# Designing a minibinder against a Streptomyces WYL domain-containing protein

The target is a WYL domain-containing protein from Streptomyces, possibly a single domain of it.

Target sequence: MEERPSGLDVTVRVRRDRLDMFLRLTAFLPSEFLDDDGESEWATVRLTYGLLPETRQLLVFGDQVEVLSPPRVREELARAAASVTELYQRSGEAPG

The site combines helical residues (R18, M21, R24, L25, P53, E54, R56, Q57 and V60) with loop residues (F28, L29, G50 and L51). An 86-residue minibinder meets it with two helices.

Starting binder: MEEERILREALGRHRKLVAGYEESLKDLEEAIEEVGRSGGGSEAAVKRLEDVAIESALHVLIIVDQAEILRKLAREYIESLRRRNQ

Predicted complex (target, then binder):
């Protein structure tokens, strides 16, 4: 692992049948494959992002990837998802 | 300056992301050829092409998001330069 000051370490679990694709799509980031979480359907990976907003990119994987740590990244993704959900659940306001 | 460093580092990540996308396009070319060689009769070749196409599309979504982050960082850098000129 390189020097700390500029990286944000994010630990995720990834569905095993999506792992190869996930690793290729996140190859632009430093990463470390971690051990199994005790269930064979998931693998654990640590990624190093440059900026907190970049972690929202993990949302492209839907429910196939879950952030395990840190809490602030979990909260960032949950907020982004909740905002979208709330927008569509307020349906009934027409633009015009 | 701090804003310039952050922008340059994000650009570096963007360049690596684009390089990964180019590799995905090479995989797509190979998968297309494999399907063509079997005339669409190889179930494995068809599945490979479908998977690589999905992966290539997801690459673009990530690239678009990174580009938007770059745009915001560029604005912050410009604003920091203007503040220093006062």

All structures and binding effects described here are computed predictions, not measurements. Each candidate is made from, and compared with, the best design so far, called the template. Substitutions are always in the binder, and target residues are marked as such.

## The two helices across the site

True or false: L61P+Q66N would cost the binder some of its binding. True, predicted binding falls. On the second helix, Q66 hydrogen-bonds to target E54 and Q57, while the shorter N66 reaches only Q57. P61 sits more snugly on target V60 than leucine does, but proline may distort the helix, and I69 loses target P53.

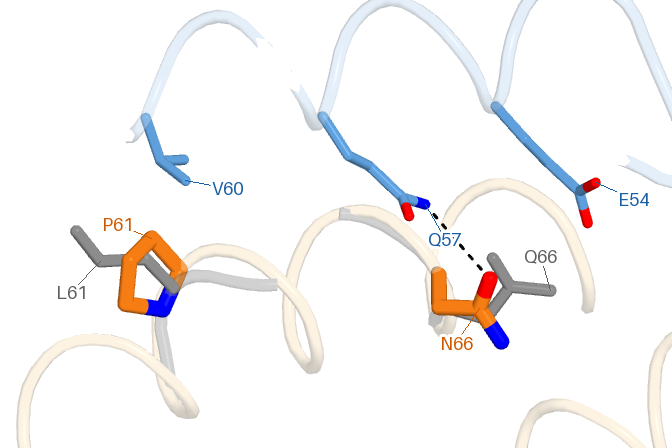
L61P+Q66N by target E54, Q57 and V60, with old side chains gray, new ones orange and target residues blue. Here and below, any dashes link polar atoms that lie close in one sampled model; the text follows the consensus of the predictions, so the two can differ.

Is binding impaired by L17V+E55R? Yes, severely in the prediction, and the binder cannot be placed reliably. In the template, first-helix L17 rests on target F28, while second-helix E55 lies against target M21, R24 and L25 and forms a salt bridge with R24. Arginine would put like charges together, a plausible cause, though the shorter valine may contribute.

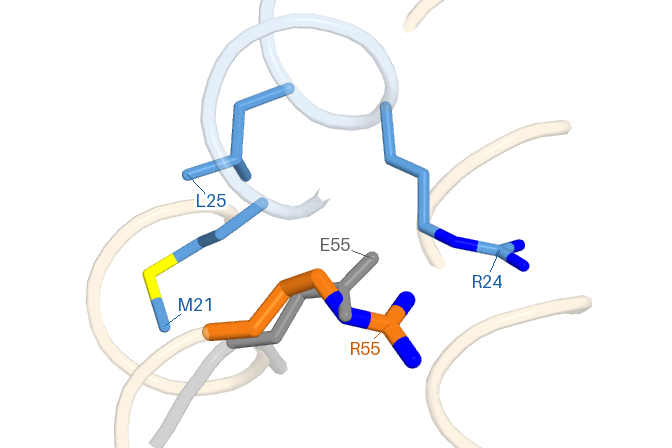
E55R by target M21, R24 and L25.

Could you say whether L17T+L58F is favourable? No, it is predicted to be very unfavourable, with no dependable binding arrangement. Threonine offers target F28 less hydrophobic surface than L17 does, and phenylalanine may be too bulky where second-helix L58 meets target M21 and L25.

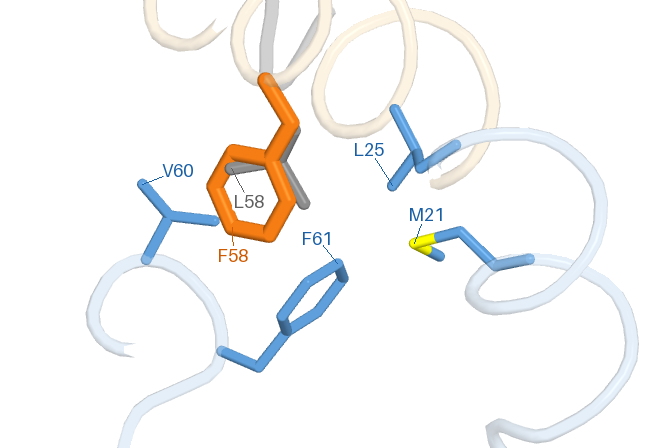
L58F by target M21, L25, V60 and F61.

True or false: H59V+L73Y would weaken binding. True, much of the predicted binding is lost, and the complex becomes uncertain. Both positions are on the second helix, where H59 contacts target L25 and L73 contacts target L51. Valine is a poor helix former and tyrosine may crowd the target loop, but their effects cannot be separated.

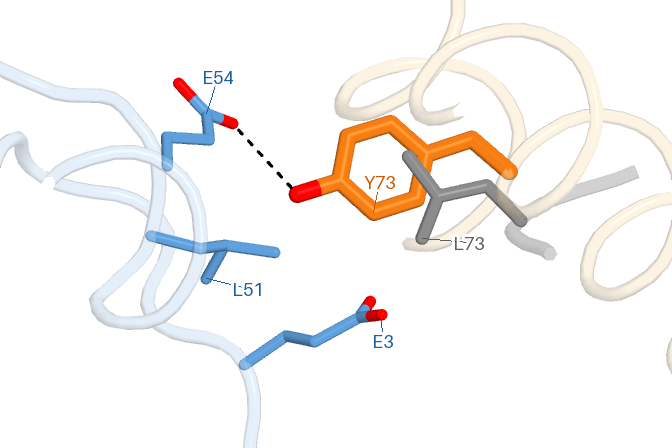
L73Y by target L51 and E54.

Does E55H+I69A impair binding? Yes, the predicted loss is large, and no trustworthy pose emerges. Histidine removes the negative charge that pairs with target R24. Further along the same helix, alanine removes most of the side chain that I69 lays against target P53 and E54.

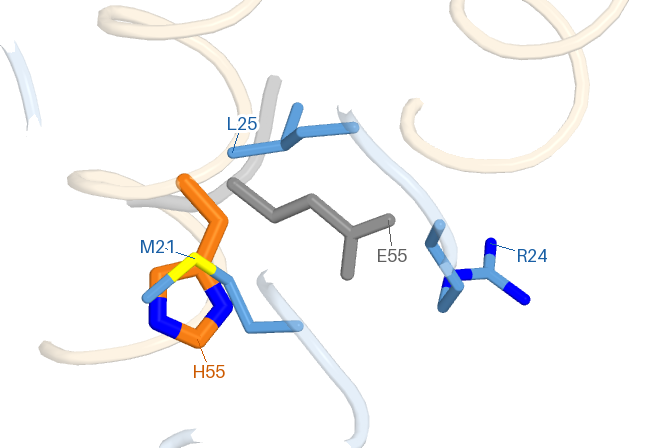
E55H by target M21, R24 and L25.

Is H59I+I62Y a favourable change? No, predicted binding is far weaker, and the binder's position is unresolved. H59 borders target L25, while I62 nestles centrally among target L25, F28, Q57 and V60. A long, polar-tipped tyrosine may not fit that hollow, although I59 could share the blame.

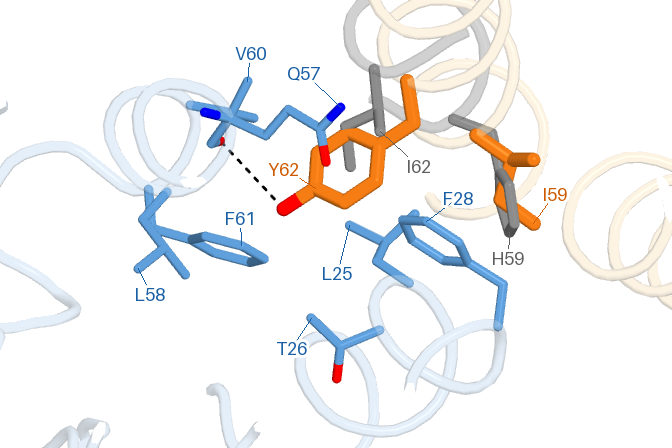
H59I+I62Y by target L25, F28, Q57 and V60.

## Around the target's R18–L25 helix

True or false: I54E+H59F would cost some binding. False, the binder is predicted to gain binding. On the second helix, I54 has no lasting target contact, whereas binder E54 forms a salt bridge with target R18 and leans on target M21. F59 keeps histidine's contact with target L25 using a more hydrophobic ring. Either could help, and both are carried forward in the new template.

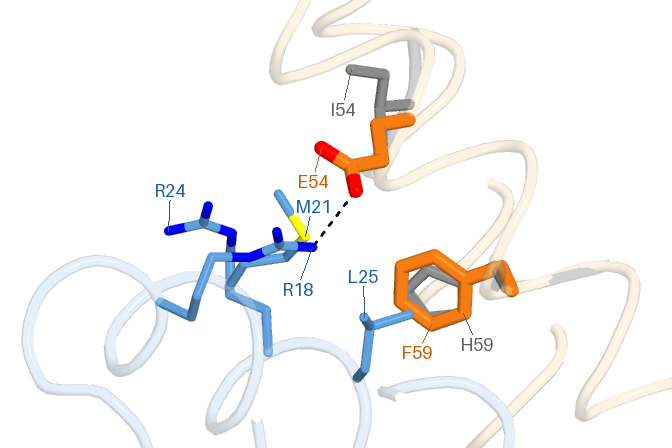
I54E+H59F by target R18, M21, R24 and L25.

Is binding impaired by K16Y+E54I? Yes, heavily, according to the prediction. First-helix Y16 contacts target F28 just as lysine does. Restoring isoleucine at 54 keeps the contact with target M21 but gives up the salt bridge to target R18. That suggests the charge matters, though tyrosine may carry its own cost.

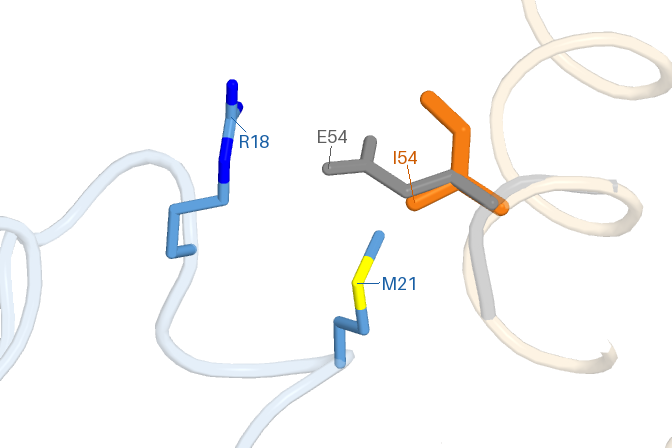
E54I by target R18 and M21.

Would L58I+Q66W be favourable? No, it is computed to be highly unfavourable, leaving the docking in doubt. L58 fits against target L25 and V60 in this template, and isoleucine branches closer to the backbone, perhaps spoiling that fit. Bulky tryptophan is unlikely to reproduce the hydrogen bonds from Q66 to target E54 and Q57.

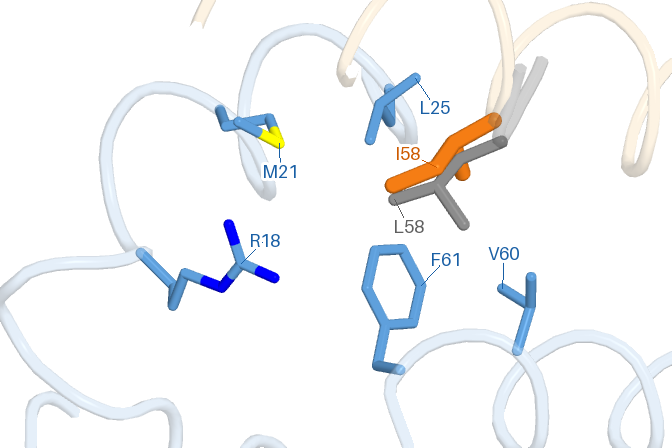
L58I by target M21, L25, V60 and F61.

True or false: E54Y+E55W would reduce binding. True, predicted binding declines. Both rings lie on target M21, and W55 still touches target R24, but the glutamates' salt bridges to target R18 and R24 vanish, as does position 55's contact with target L25. Binder D27 now pairs with target R24 and L58 reaches target M21, which may cushion the loss.

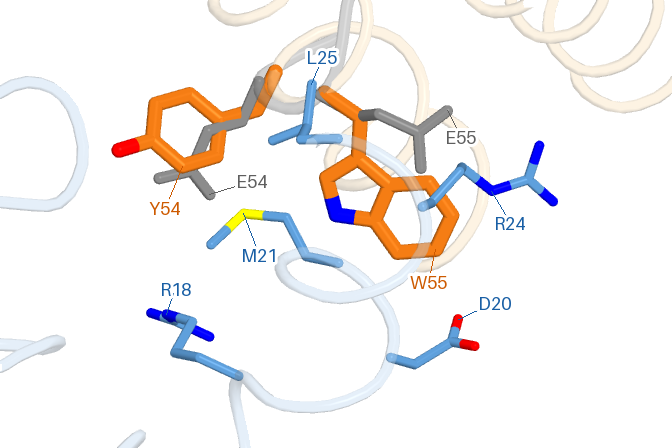
E54Y+E55W by target R18, M21, R24 and L25.

Does binding suffer with E54W+L61V? Yes, the prediction shows a steep drop. V61 preserves leucine's contact with target V60, and W54 still meets target M21. However, target R18 loses its acidic partner and now has the positive binder K47 nearby, so poorer charge matching is a likely contributor.

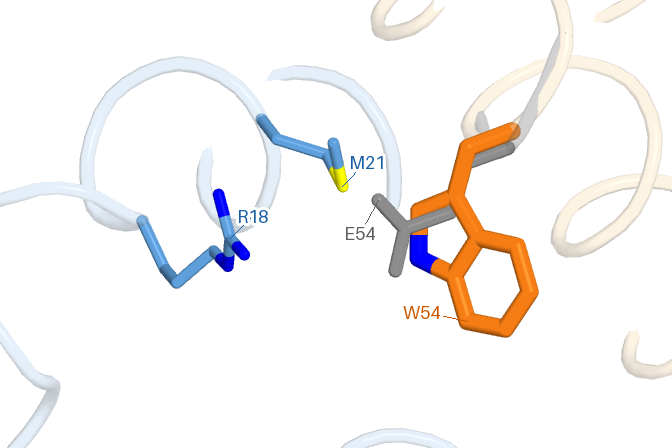
E54W by target R18 and M21.

## The polar contacts and their hydrophobic flanks

Could you say whether A10K+R13M helps binding? No, it is predicted to be unfavourable. On the first helix, R13 touches target F28 and G50 and forms a salt bridge with target E54. K10 takes over that bridge, which alanine cannot make, while M13 settles on target F28 and L29.

Contacts shift elsewhere too. L58 gains target M21, Q66 packs against target F28 instead of target E54, and I62 gains a backbone hydrogen bond to target Q57 but loses target V60. I6 also leaves target L51. Moving the positive charge apparently does not replace all that arginine provides.

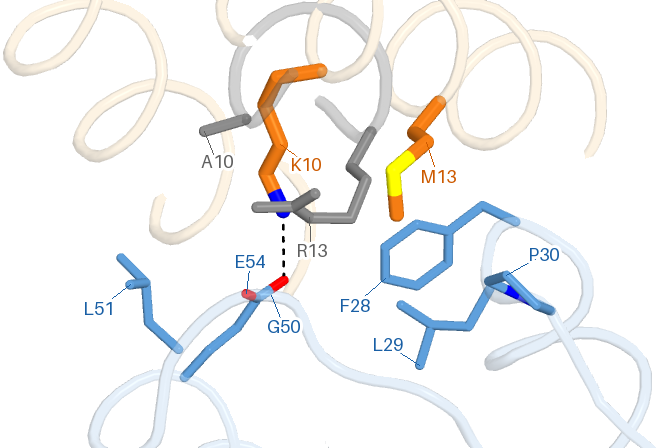
A10K+R13M by target F28, L29, G50 and E54.

True or false: D51L+E55D would cost binding. True, the predicted cost is large. Second-helix position 51 is marginal either way, grazing target M21 as aspartate and target R18 as leucine. D55 keeps the salt bridge to target R24 and the contact with target M21, but no longer lies against target R24 and L25. Glutamate's length may matter alongside its charge.

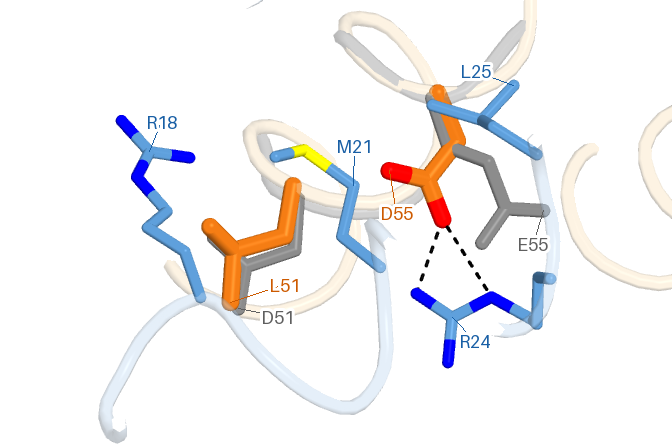
D51L+E55D by target R18, M21, R24 and L25.

Is binding impaired by I62V+D65N? Yes, predicted binding falls sharply. The smaller V62 retains target F28 and Q57 but loses target L25 and V60. A turn further along, N65 still touches target Q57 without aspartate's hydrogen bond, and E55 slips off target L25. These conservative substitutions seem to loosen the centre of the interface.

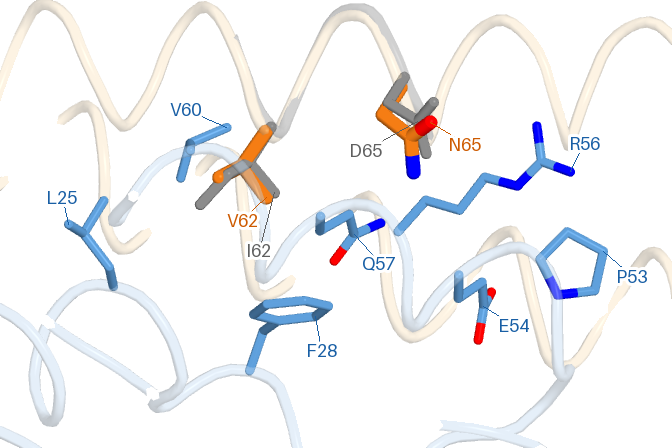
I62V+D65N by target L25, F28, Q57 and V60.

Is R13A+Q66N favourable for binding? No, it is expected to be very unfavourable. A13 only brushes target F28, losing arginine's contact with target G50 and its salt bridge to target E54. N66 again hydrogen-bonds only to target Q57. Target E54 thus loses both polar partners, which probably outweighs a new contact between L58 and target M21.

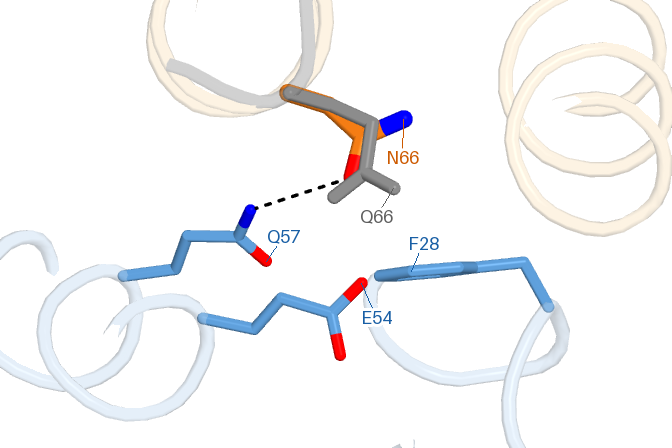
Q66N by target F28, E54 and Q57.

True or false: F59E+I69F would weaken binding. True, predicted binding is greatly reduced, and no convincing complex forms. Glutamate brings a charge to where F59 meets the hydrophobic target L25, and phenylalanine may overfill the space I69 occupies against target P53 and E54.

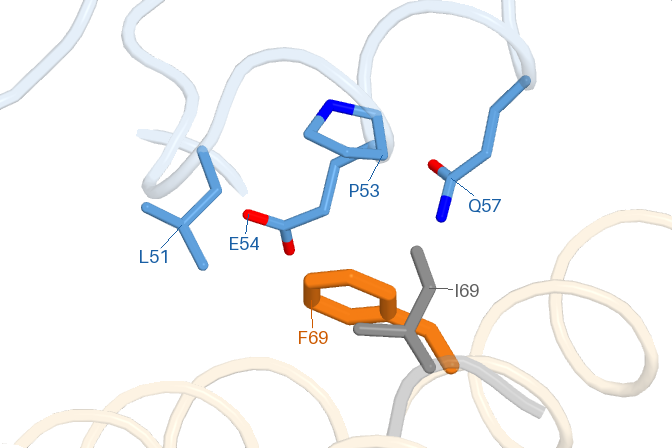
I69F by target L51, P53, E54 and Q57.

## The outer surface and the rim near target L25 and F28

Is binding impaired by V64Q+R84A? Not at all, predicted binding is enhanced. Neither second-helix position makes a stable target contact before or after, so the contacts do not explain the gain. Glutamine suits a helix better than valine does, which might contribute. Both substitutions enter the template.

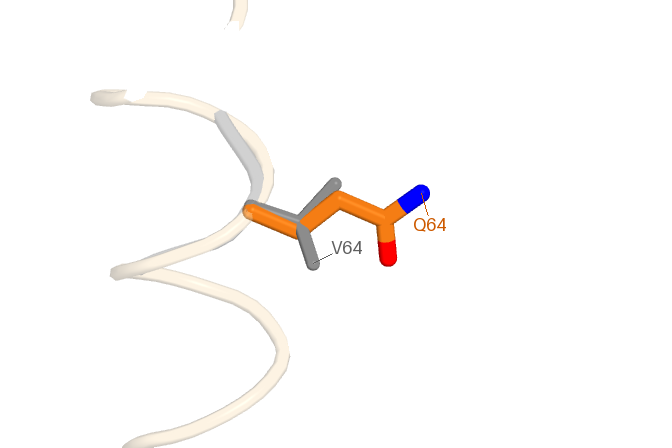
V64Q, with no target residue close enough to draw.

Could you say whether F59A+K72A is favourable? It is about neutral in the prediction, and the template stays. A59 scarcely reaches target L25, which phenylalanine covers, and I62 also loses that residue. On the same helix, A72 removes a positive charge close to target R56. Lost packing and relieved repulsion may cancel, or neither may matter much.

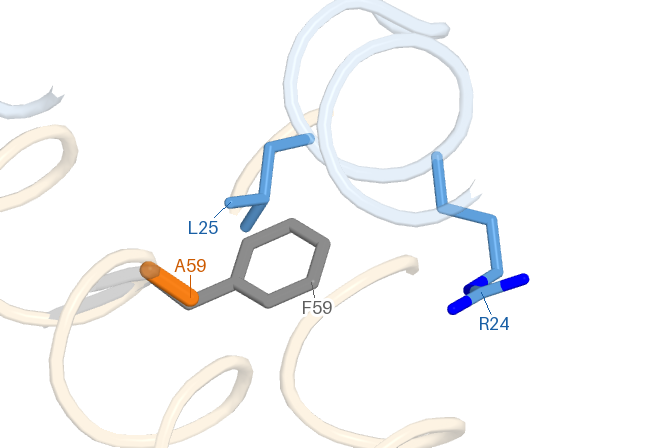
F59A by target R24 and L25.

True or false: K16L+L17W would cost some binding. True, predicted binding weakens. Both first-helix positions still contact target F28, and L58 gains target F61. But I62 loses target L25 and F28, and E55 no longer packs against target R24. The large tryptophan may push the central residues out of place.

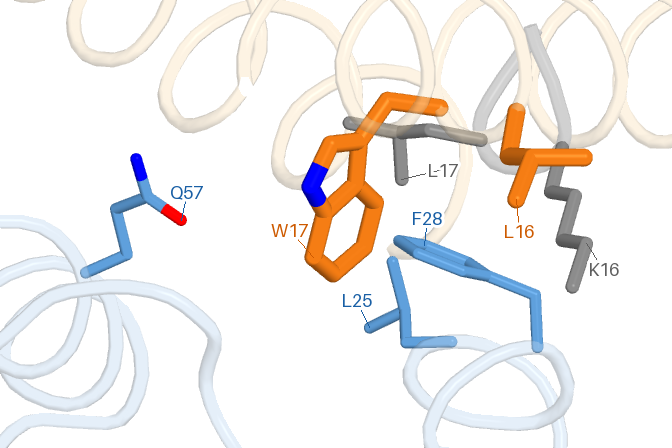
K16L+L17W by target L25, F28 and Q57.

## What this target wants from a binder

The best design carries I54E+H59F+V64Q+R84A. Its predicted binding is far better than the starting binder's, and its interface is modelled with confidence.

Final binder: MEEERILREALGRHRKLVAGYEESLKDLEEAIEEVGRSGGGSEAAVKRLEDVAEESALFVLIIQDQAEILRKLAREYIESLRRANQ

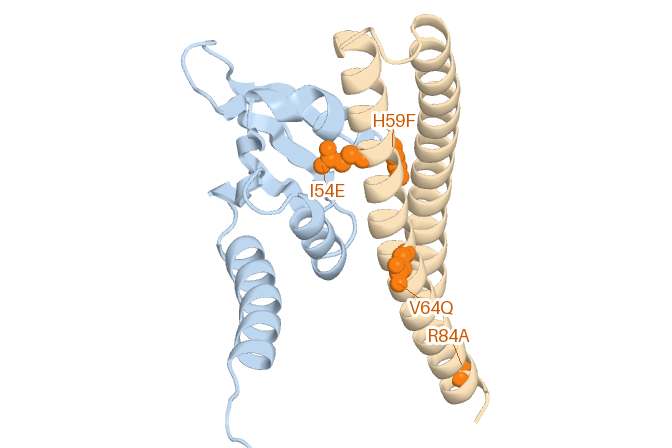
The final complex, with the target pale blue, the binder pale orange and side chains that differ from the start as orange spheres.

Every candidate pairs substitutions, so preferences at single positions are inferences. The predictions favor a closely fitted aliphatic centre, with binder I62 among target L25, F28, Q57 and V60, flanked by L58 on target L25 and L61 on target V60. Hydrophobic contacts extend outward through L17 on target F28, I69 on target P53, and I6 and L73 on target L51.

Around that centre, they favor matched charges with enough reach: glutamates at binder 54 and 55 for target R18 and R24, and arginine at 13 for target E54. Binder D65 and Q66 supply hydrogen bonds to target Q57, with Q66 also reaching target E54. Position 59 accepts phenylalanine, or alanine when paired with K72A.

The predictions argue against removing those charges, shortening the polar side chains, placing proline in the second helix, shrinking 17, 62 or 69, or adding aromatic bulk at 17, 58, 62, 66 or 69.